Problem: How does a small protein hold on to a surface that is both greasy and strongly positive? The target is a winged helix-turn-helix transcriptional regulator from Bacillota, a member of a fold family best known for binding DNA. The site mixes the aromatic rings of Tyr29, Tyr111 and Phe112 with many arginines, among them Arg104, Arg110, Arg114 and Arg118. A binder has to cover the rings without leaving the charges poorly matched.

The target sequence is: MDPYLASLNEMFTTTYRSVLKVEEVMLRYLSNNSLTISEMHMLESIGKLGGDGTITDIAQDLEITPPSVTMAVKRLEKKGYITKDRSSVDGRRVRVRLTEAGRRAETAHRYFHRQMVRAVAGILEPAEREALLSALGRINEFMRQKVEEYDGARRENA

The binder is an 84-residue minibinder, and this is the first parent sequence: MSEEESKQKKYQAFFSMMEELEVYFDNGGDEEKAEKLKKKMKKIVKLLPKEDRAEVLEIIDEMDEDNVEEKGSELFKVMLKIAQ

Backbone model:
């Protein structure tokens, strides 16, 4: 194997594990581990949609299935982080919004990430910061396309 | 509510107010609202050991639109260390 490719593979693996570990520490401080990483991302999406988001809107924002959103919304409602708004005028649409607890958790999570990003930027040289953003942007687009490709191949072979 | 859950809610509220404070400074600084947030944050300081209160209060008092990023990082480190 090309030594560069071997090093890149190791760096992907260790970086991914490190990010997950940081997220676990944050969730311990912010929710006493009552929220998973995916549930916190759900709260961010709900807050971003401003209380007007439906299950479908959230599913599109997070790029996951509506049944997955429905299950997570049910758990978050039981935990007291969100409420459902069932309009009597159009009773077929359910909008999801943050409770005060949900808003507080989501806002504190943004602050934690702000501090993490500041710390990471602080250990990098200016040229490294620019190069990192460029590389991550291309990698993220590549990975998004691979997910679509693998999902297409999986459905075709199913 | 357990003592641990109550303390955790206070830390969550504190960090939430820090994010709001930085957003206010980023948007040109609503000084009156920023001072109200600082007052609320100081009330949460009761969660801290007596020996750490002075340091936290000083950081909050020194915060302004020119240093909020630096002071926010400093305060975050102190609060995490205390919470451990």
């Amino acid at each position: 194997m090309d030594p560069y490719l071997a090093s890149l593979n190791e760096m992907f693996t260790t970086t991914y594990r490190s990010v997950l570990k940081v997220e676990e520490v944050m969730l311990r401080y912010l929710s006493n581990n009552s929220l998973t990483i995916s549930e916190m991302h759900m709260l961010e999406s709900i807050g971003k949609l401003g209380g007007d988001g439906t299950i479908t809107d959230i599913a599109q924002d997070l790029e996951i299935t509506p049944p997955s959103v429905t299950m997570a919304v049910k758990r978050l409602e039981k935990k007291g982080y969100i409420t459902k708004d069932r309009s009597s005028v159009d009773g077929r649409r359910v909008r999801v919004r943050l409770t005060e607890a949900g808003r507080r958790a989501e806002t504190a999570h943004r602050y934690f990430h702000r501090q993490m990003v500041r710390a990471v930027a602080g250990i990098l040289e200016p040229a490294e910061r620019e190069a990192l953003l460029s590389a991550l942007g291309r990698i993220n687009e590549f990975m998004r396309q691979k997910v679509e490709e693998y999902d297409g191949a999986r459905r075709e072979n199913a | 509510m357990s003592e641990e859950e109550s303390k955790q809610k206070k830390y969550q509220a504190f960090f939430s107010m820090m994010e709001e404070l930085e957003v206010y400074f980023d948007n040109g600084g609503d000084e009156e609202k920023a001072e109200k947030l600082k007052k609320k944050m100081k009330k949460i300081v009761k969660l801290l050991p007596k020996e750490d209160r002075a340091e936290v209060l000083e950081i909050i008092d020194e915060m302004d639109e020119d240093n909020v990023e630096e002071k926010g990082s400093e305060l975050f480190k102190v609060m995490l260390k205390i919470a451990q």

Solution: Its helices 1 and 4 do the work. On helix 1, Phe15, Met18 and Glu22 face the target; on helix 4, Glu69, Ser73, Phe76 and Leu80 do. Substitutions are tried on the parent sequence, and a variant replaces it only when it is predicted to bind better. Everything here is computed, not measured: a structure prediction model's interface score, rather than an experiment, decides each outcome.

## Phe76 on helix 4

Problem: Phe76 lies against the target's Phe112 and Gln115. Tyrosine in place of Phe76 keeps the ring but adds a hydroxyl group. Could you say whether the binder is then predicted to attach to the target better than before?

Solution: No, it is predicted to attach less well, and the parent sequence stays. The model does not place Tyr76 with confidence. A likely reason is that the added polar group sits poorly where a plain ring was packed.

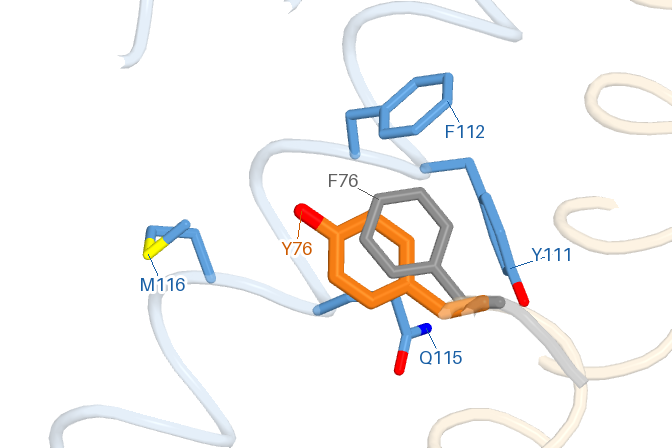
Tyrosine in place of Phe76 (orange, with the old side chain gray), near the target's Tyr111, Phe112, Gln115 and Met116 (blue). In every panel, a dashed line is a polar contact in that particular model; the text follows the consensus of the predictions, so the two can differ.

## Positions 22, 76 and 80 together

Problem: Glu22 touches the target's Tyr111 and forms a salt bridge with Arg114; Phe76 covers Phe112 and Gln115; Leu80 rests on Tyr29. The variant has lysine in place of Glu22, tyrosine in place of Phe76 and arginine in place of Leu80. Is predicted binding tightened or loosened?

Solution: Loosened, by the look of it, so the parent sequence is kept. None of the three new side chains settles into a trustworthy position. Two new positive charges beside an arginine-rich surface probably repel it, though the three substitutions cannot be judged separately.

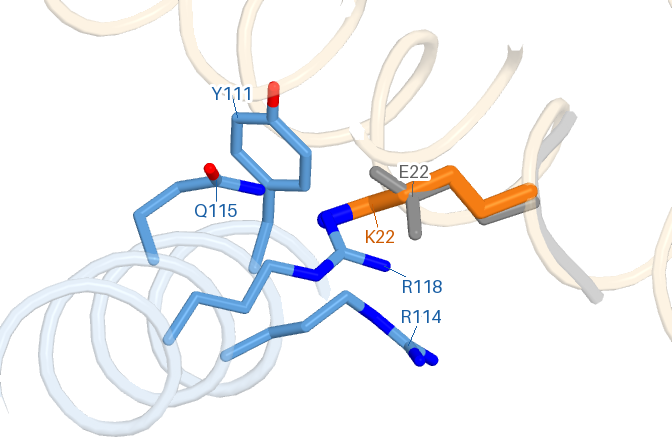
Lysine in place of Glu22, laid onto the earlier design's pose, with the target's Tyr111, Arg114, Gln115 and Arg118.

## Met18 on helix 1

Problem: Met18 reaches the target's Tyr111 with a long, flexible side chain. Isoleucine in place of Met18 is also greasy, but shorter and branched. Does it raise predicted binding?

Solution: It doesn't; it lowers it, and Met18 remains. The model is unsure where Ile18 goes. The shorter, stiffer side chain may simply fill the space by Tyr111 less well.

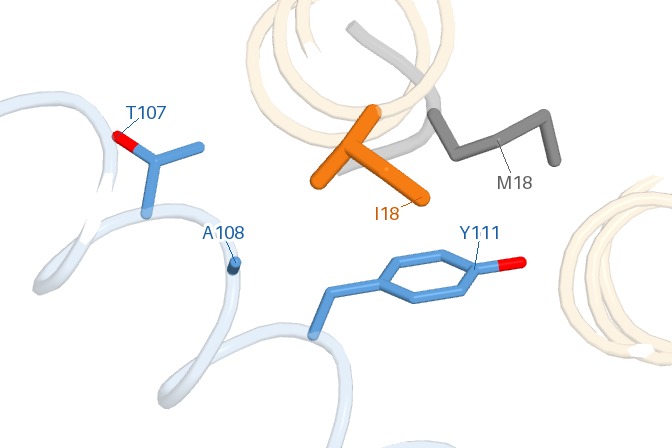
Isoleucine in place of Met18, with the target's Thr107, Ala108 and Tyr111.

## Phe15 on helix 1

Problem: Phe15 is a bulky ring set against the target's small Ala108. Leucine in place of Phe15 is smaller and still greasy. What does this do to the predicted binding of the binder?

Solution: It enhances it, by a large margin, and the variant becomes the parent sequence. Leu15 now packs against the target's Leu30 and Arg104, and the neighbouring Ser16 of the binder gains a hydrogen bond to Arg104. The smaller side chain may let helix 1 sit more comfortably here.

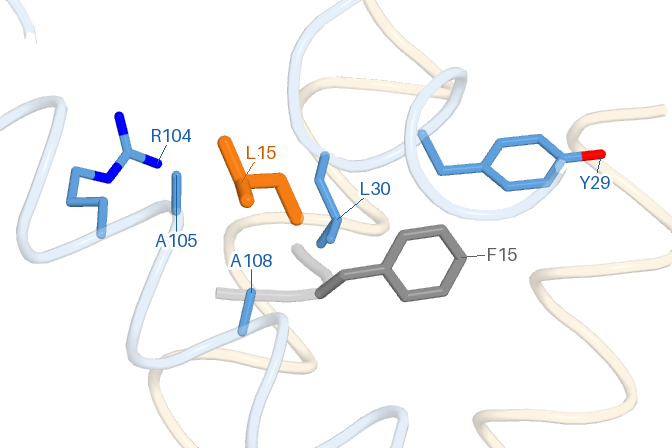
Leucine in place of Phe15, with the old binder laid onto the new pose, beside the target's Tyr29, Leu30, Arg104, Ala105 and Ala108.

## Positions 69, 83 and 84 together

Problem: Glu69 forms a salt bridge with the target's Arg118. Ala83 packs against Tyr29, and Gln84, at the chain's end, only grazes that same ring. With serine in place of Glu69, leucine in place of Ala83 and asparagine in place of Gln84, is the binder expected to attach better than before?

Solution: No, it is expected to attach far less well, and the parent sequence is unchanged. No confident position emerges for any of the new side chains. Serine has no charge to offer Arg118, which is a plausible cause, but the other two substitutions may share the blame.

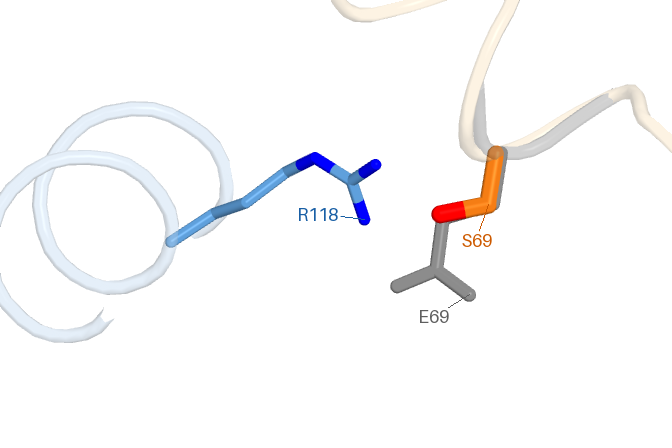
Serine in place of Glu69, laid onto the earlier design's pose, with the target's Arg118.

## Gln8 on helix 1

Problem: Gln8 makes only a marginal contact with the target's Asn32. Asparagine in place of Gln8 carries the same amide on a shorter side chain. Does predicted binding tighten or loosen?

Solution: Seemingly neither, so Gln8 stays. Asn8 has no lasting contact with the target, and Leu15 of the binder no longer packs on Arg104. A contact this slight probably has little to lose.

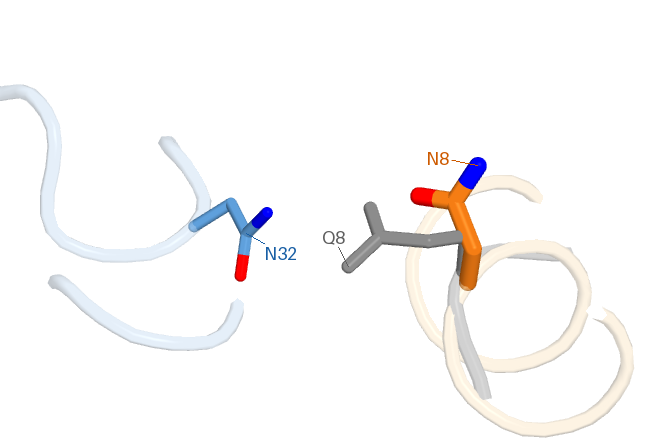
Asparagine in place of Gln8, with the target's Asn32.

## Glu19 on helix 1

Problem: Glu19 forms salt bridges with the target's Arg103 and Arg104 and packs on Arg104 and Thr107, but it also lies near the target's Glu100, which has the same charge. Glutamine in place of Glu19 removes the charge and keeps nearly the same shape. Does it raise predicted binding?

Solution: It doesn't; it lowers it severely, and Glu19 stays. Gln19 still packs on Arg104 and Thr107, but the salt bridges are gone. Their loss may contribute, though the contacts alone do not settle the matter.

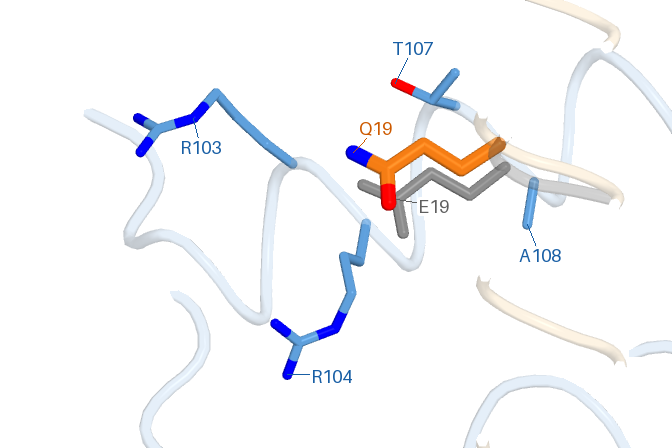
Glutamine in place of Glu19, with the target's Arg103, Arg104, Thr107 and Ala108.

## Glu69 on its own

Problem: Glu69 pairs with the target's Arg118 through a salt bridge. Glutamine in place of Glu69 is close in size but neutral. What does this single substitution do to predicted binding?

Solution: It impairs binding badly, and the parent sequence keeps Glu69. The model cannot place Gln69 reliably. Since size hardly changes, the missing negative charge is the likeliest explanation.

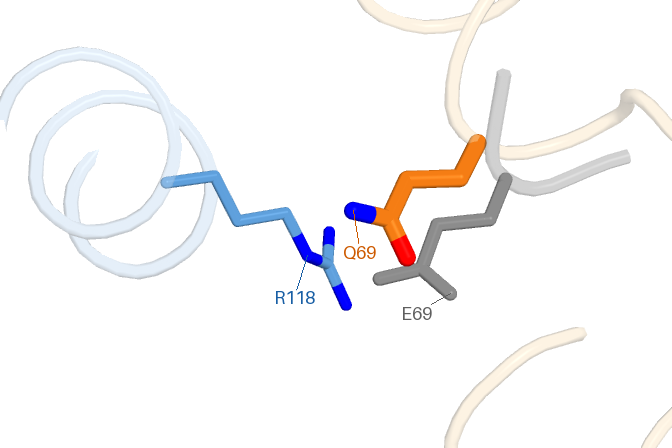
Glutamine in place of Glu69, with the target's Arg118.

## Positions 15, 25 and 76 together

Problem: Leu15 packs on the target's Leu30 and Arg104, Phe25 on Tyr111 and Arg114, and Phe76 on Tyr111, Phe112 and Gln115. The variant has phenylalanine in place of Leu15, alanine in place of Phe25 and threonine in place of Phe76. Is it predicted to attach to the target better?

Solution: No, it is predicted to attach much less well, and the parent sequence stands. All three new side chains lack a confident position. Two aromatic rings are traded for small side chains, which probably uncovers greasy surface, but the share of each substitution is unknown.

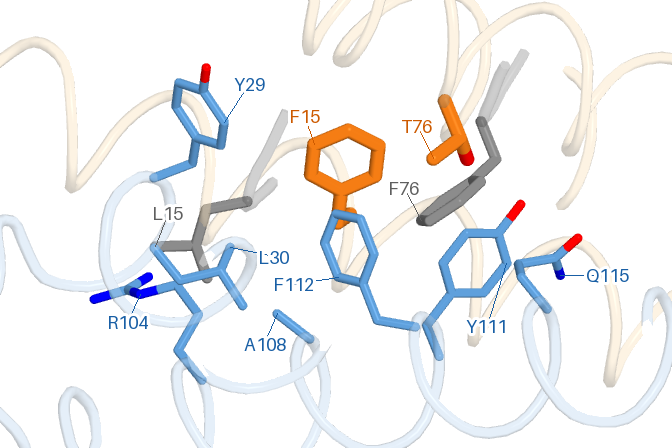
Phenylalanine in place of Leu15 and threonine in place of Phe76, with the target's Tyr29, Leu30, Arg104, Ala108, Tyr111, Phe112 and Gln115.

## Glu22 on helix 1

Problem: Glu22 packs on the target's Thr107, Arg110 and Tyr111 and forms salt bridges with Arg110 and Arg114. Glutamine in place of Glu22 gives up the charge but can still form hydrogen bonds. Is binding predicted to tighten or loosen?

Solution: It tightens, by the look of it, and Gln22 is carried into the new parent sequence. Gln22 keeps all three packing contacts, and its side chain forms a hydrogen bond to the backbone of Tyr111. Elsewhere in the binder, Glu69 gains a salt bridge with Arg114 and Phe76 reaches Met116, while Ser73 no longer packs on Arg118. The new hydrogen bond may repay the lost charge pairs.

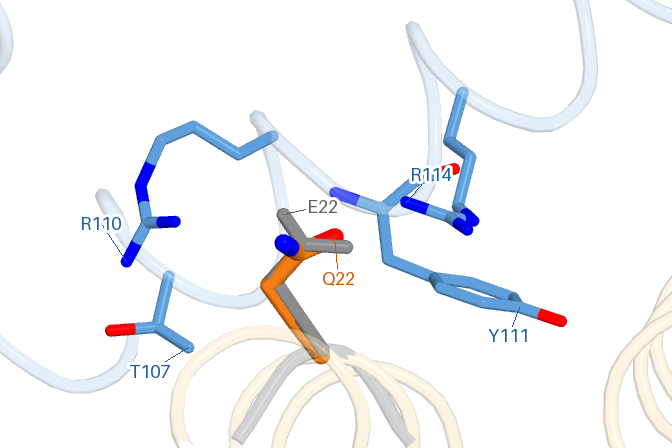
Glutamine in place of Glu22, with the target's Thr107, Arg110, Tyr111 and Arg114.

## Phe25 on helix 1

Problem: Phe25 lays its ring against the target's Tyr111 and Arg114. Leucine in place of Phe25 stays greasy but loses the ring. Does it raise predicted binding?

Solution: It doesn't; it lowers it, and Phe25 is retained. Leu25 still touches Tyr111 and Arg114, yet on helix 4 Glu69 no longer packs on Arg118, nor Phe76 on Met116. A smaller side chain without a ring probably covers this spot less fully.

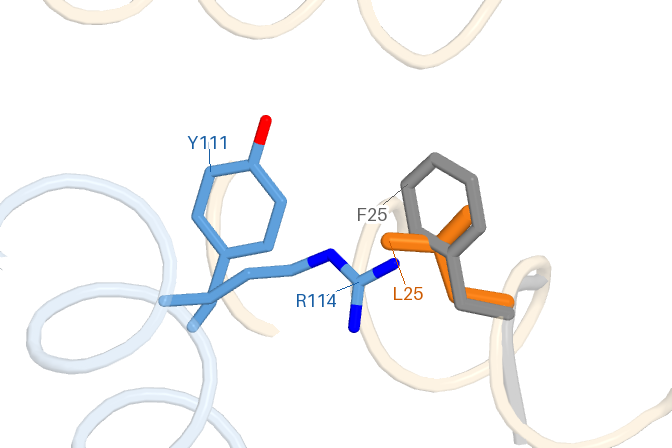
Leucine in place of Phe25, with the target's Tyr111 and Arg114.

## Positions 11, 19 and 21 together

Problem: Tyr11 packs on the target's Arg28 and Tyr29, Glu19 pairs with Arg103 and Arg104 while packing on Arg104 and Thr107, and Leu21 touches Tyr111. The variant has arginine in place of Tyr11, valine in place of Glu19 and methionine in place of Leu21. What does the set do to predicted binding?

Solution: It enhances it, and all three substitutions enter the parent sequence. Arg11 still covers Arg28 and Tyr29 and gains a hydrogen bond to Asn32, despite lying near the like charge of Arg28. Val19 packs on Arg104 without any salt bridge, and Met21 keeps to Tyr111. The Asn32 bond may help, but nothing here shows which substitution matters most.

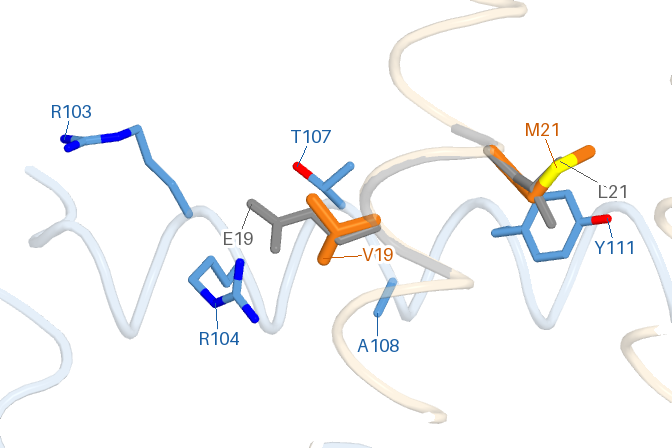
Valine in place of Glu19 and methionine in place of Leu21, with the target's Arg103, Arg104, Thr107, Ala108 and Tyr111.

## Leu80 on helix 4

Problem: Leu80 rests on the ring of the target's Tyr29. Isoleucine in place of Leu80 has the same size and greasiness, with its branch moved. Is the binder predicted to attach better than before?

Solution: No, about as before, so Leu80 stays. Ile80 packs on Tyr29 just as leucine does, and two such similar side chains are probably interchangeable here.

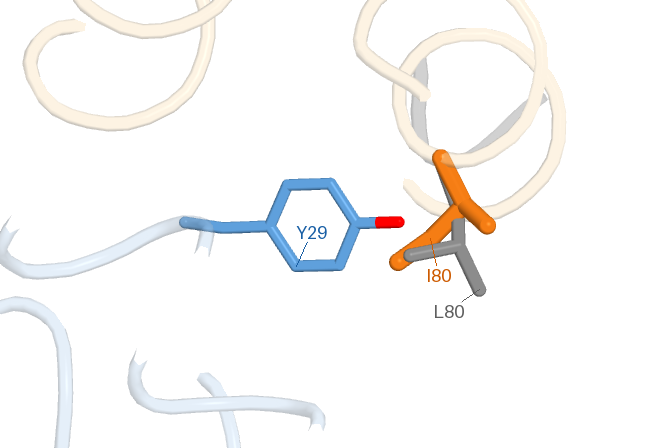
Isoleucine in place of Leu80, with the target's Tyr29.

## Positions 18, 69 and 80 together

Problem: Met18 packs on the target's Leu30, Ala108 and Tyr111, Glu69 forms salt bridges with Arg114 and Arg118, and Leu80 covers Tyr29. The variant has isoleucine in place of Met18, tryptophan in place of Glu69 and phenylalanine in place of Leu80. Is predicted binding tightened or loosened?

Solution: Loosened, and heavily, so the parent sequence holds. The new side chains touch much the same target residues, but Trp69 has no charge to pair with the arginines. Arg11 also stops packing on Arg28, and Leu15 on Leu30. The lost charge is a reasonable suspect, though three substitutions arrive at once.

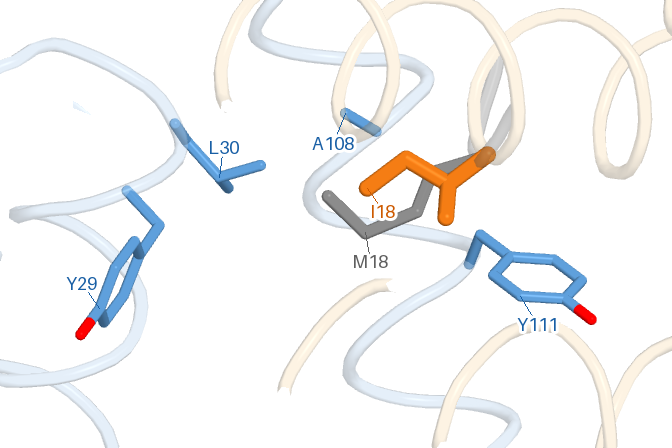
Isoleucine in place of Met18, with the target's Tyr29, Leu30, Ala108 and Tyr111.

## Val19 on helix 1

Problem: Val19 packs on the target's Arg104. Isoleucine in place of Val19 is slightly larger and equally greasy. Does it raise predicted binding?

Solution: It doesn't; binding is flat, and Val19 stays. Ile19 keeps Arg104 and adds a contact with Ala108, but the extra contact brings no predicted gain.

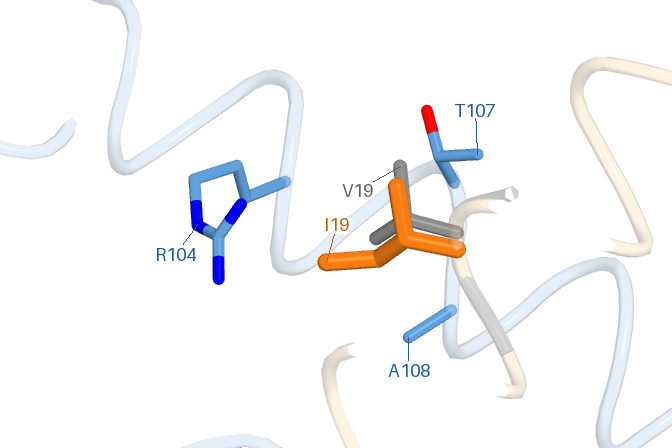
Isoleucine in place of Val19, with the target's Arg104, Thr107 and Ala108.

## The final design

Problem: Which sequence is the best of all, and what does it change?

Solution: It is the parent sequence that carries Arg11, Leu15, Val19, Met21 and Gln22, predicted to bind far better than the starting design: MSEEESKQKKRQAFLSMMVEMQVYFDNGGDEEKAEKLKKKMKKIVKLLPKEDRAEVLEIIDEMDEDNVEEKGSELFKVMLKIAQ

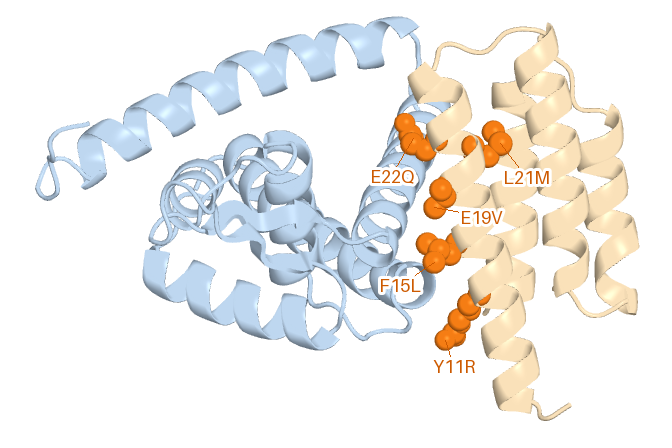
The whole final complex, with the target pale blue, the binder pale orange and the side chains that differ from the start shown as orange spheres.

## What this target wants from a binder

Problem: Which positions carry the interface, and what does each need?

Solution: On helix 4, the predictions favor a negative charge at position 69, facing the target's Arg114 and Arg118; every variant without it fares far worse, and the glutamine swap isolates the effect. Position 76 favors a plain phenylalanine against Tyr111, Phe112 and Gln115, since even an added hydroxyl costs binding. Position 80 accepts leucine or isoleucine on Tyr29.

On helix 1, leucine is favored over phenylalanine at 15, methionine over isoleucine at 18, and phenylalanine over leucine at 25. Position 22 favors glutamine over glutamate, so an acid beside an arginine is not always the best answer. Position 19 teaches the same caution: glutamine there does badly in one parent sequence, while valine sits in a better variant alongside two other substitutions, so the need for charge is unresolved. Arg11 and Met21 arrive in that same set, and their separate worth is unknown.

What to avoid, then, is neutralizing Glu69, adding polarity at 76 or shrinking the ring at 25. New positive charge at 22 or 80 also looks unwise, though it is tried only in combination.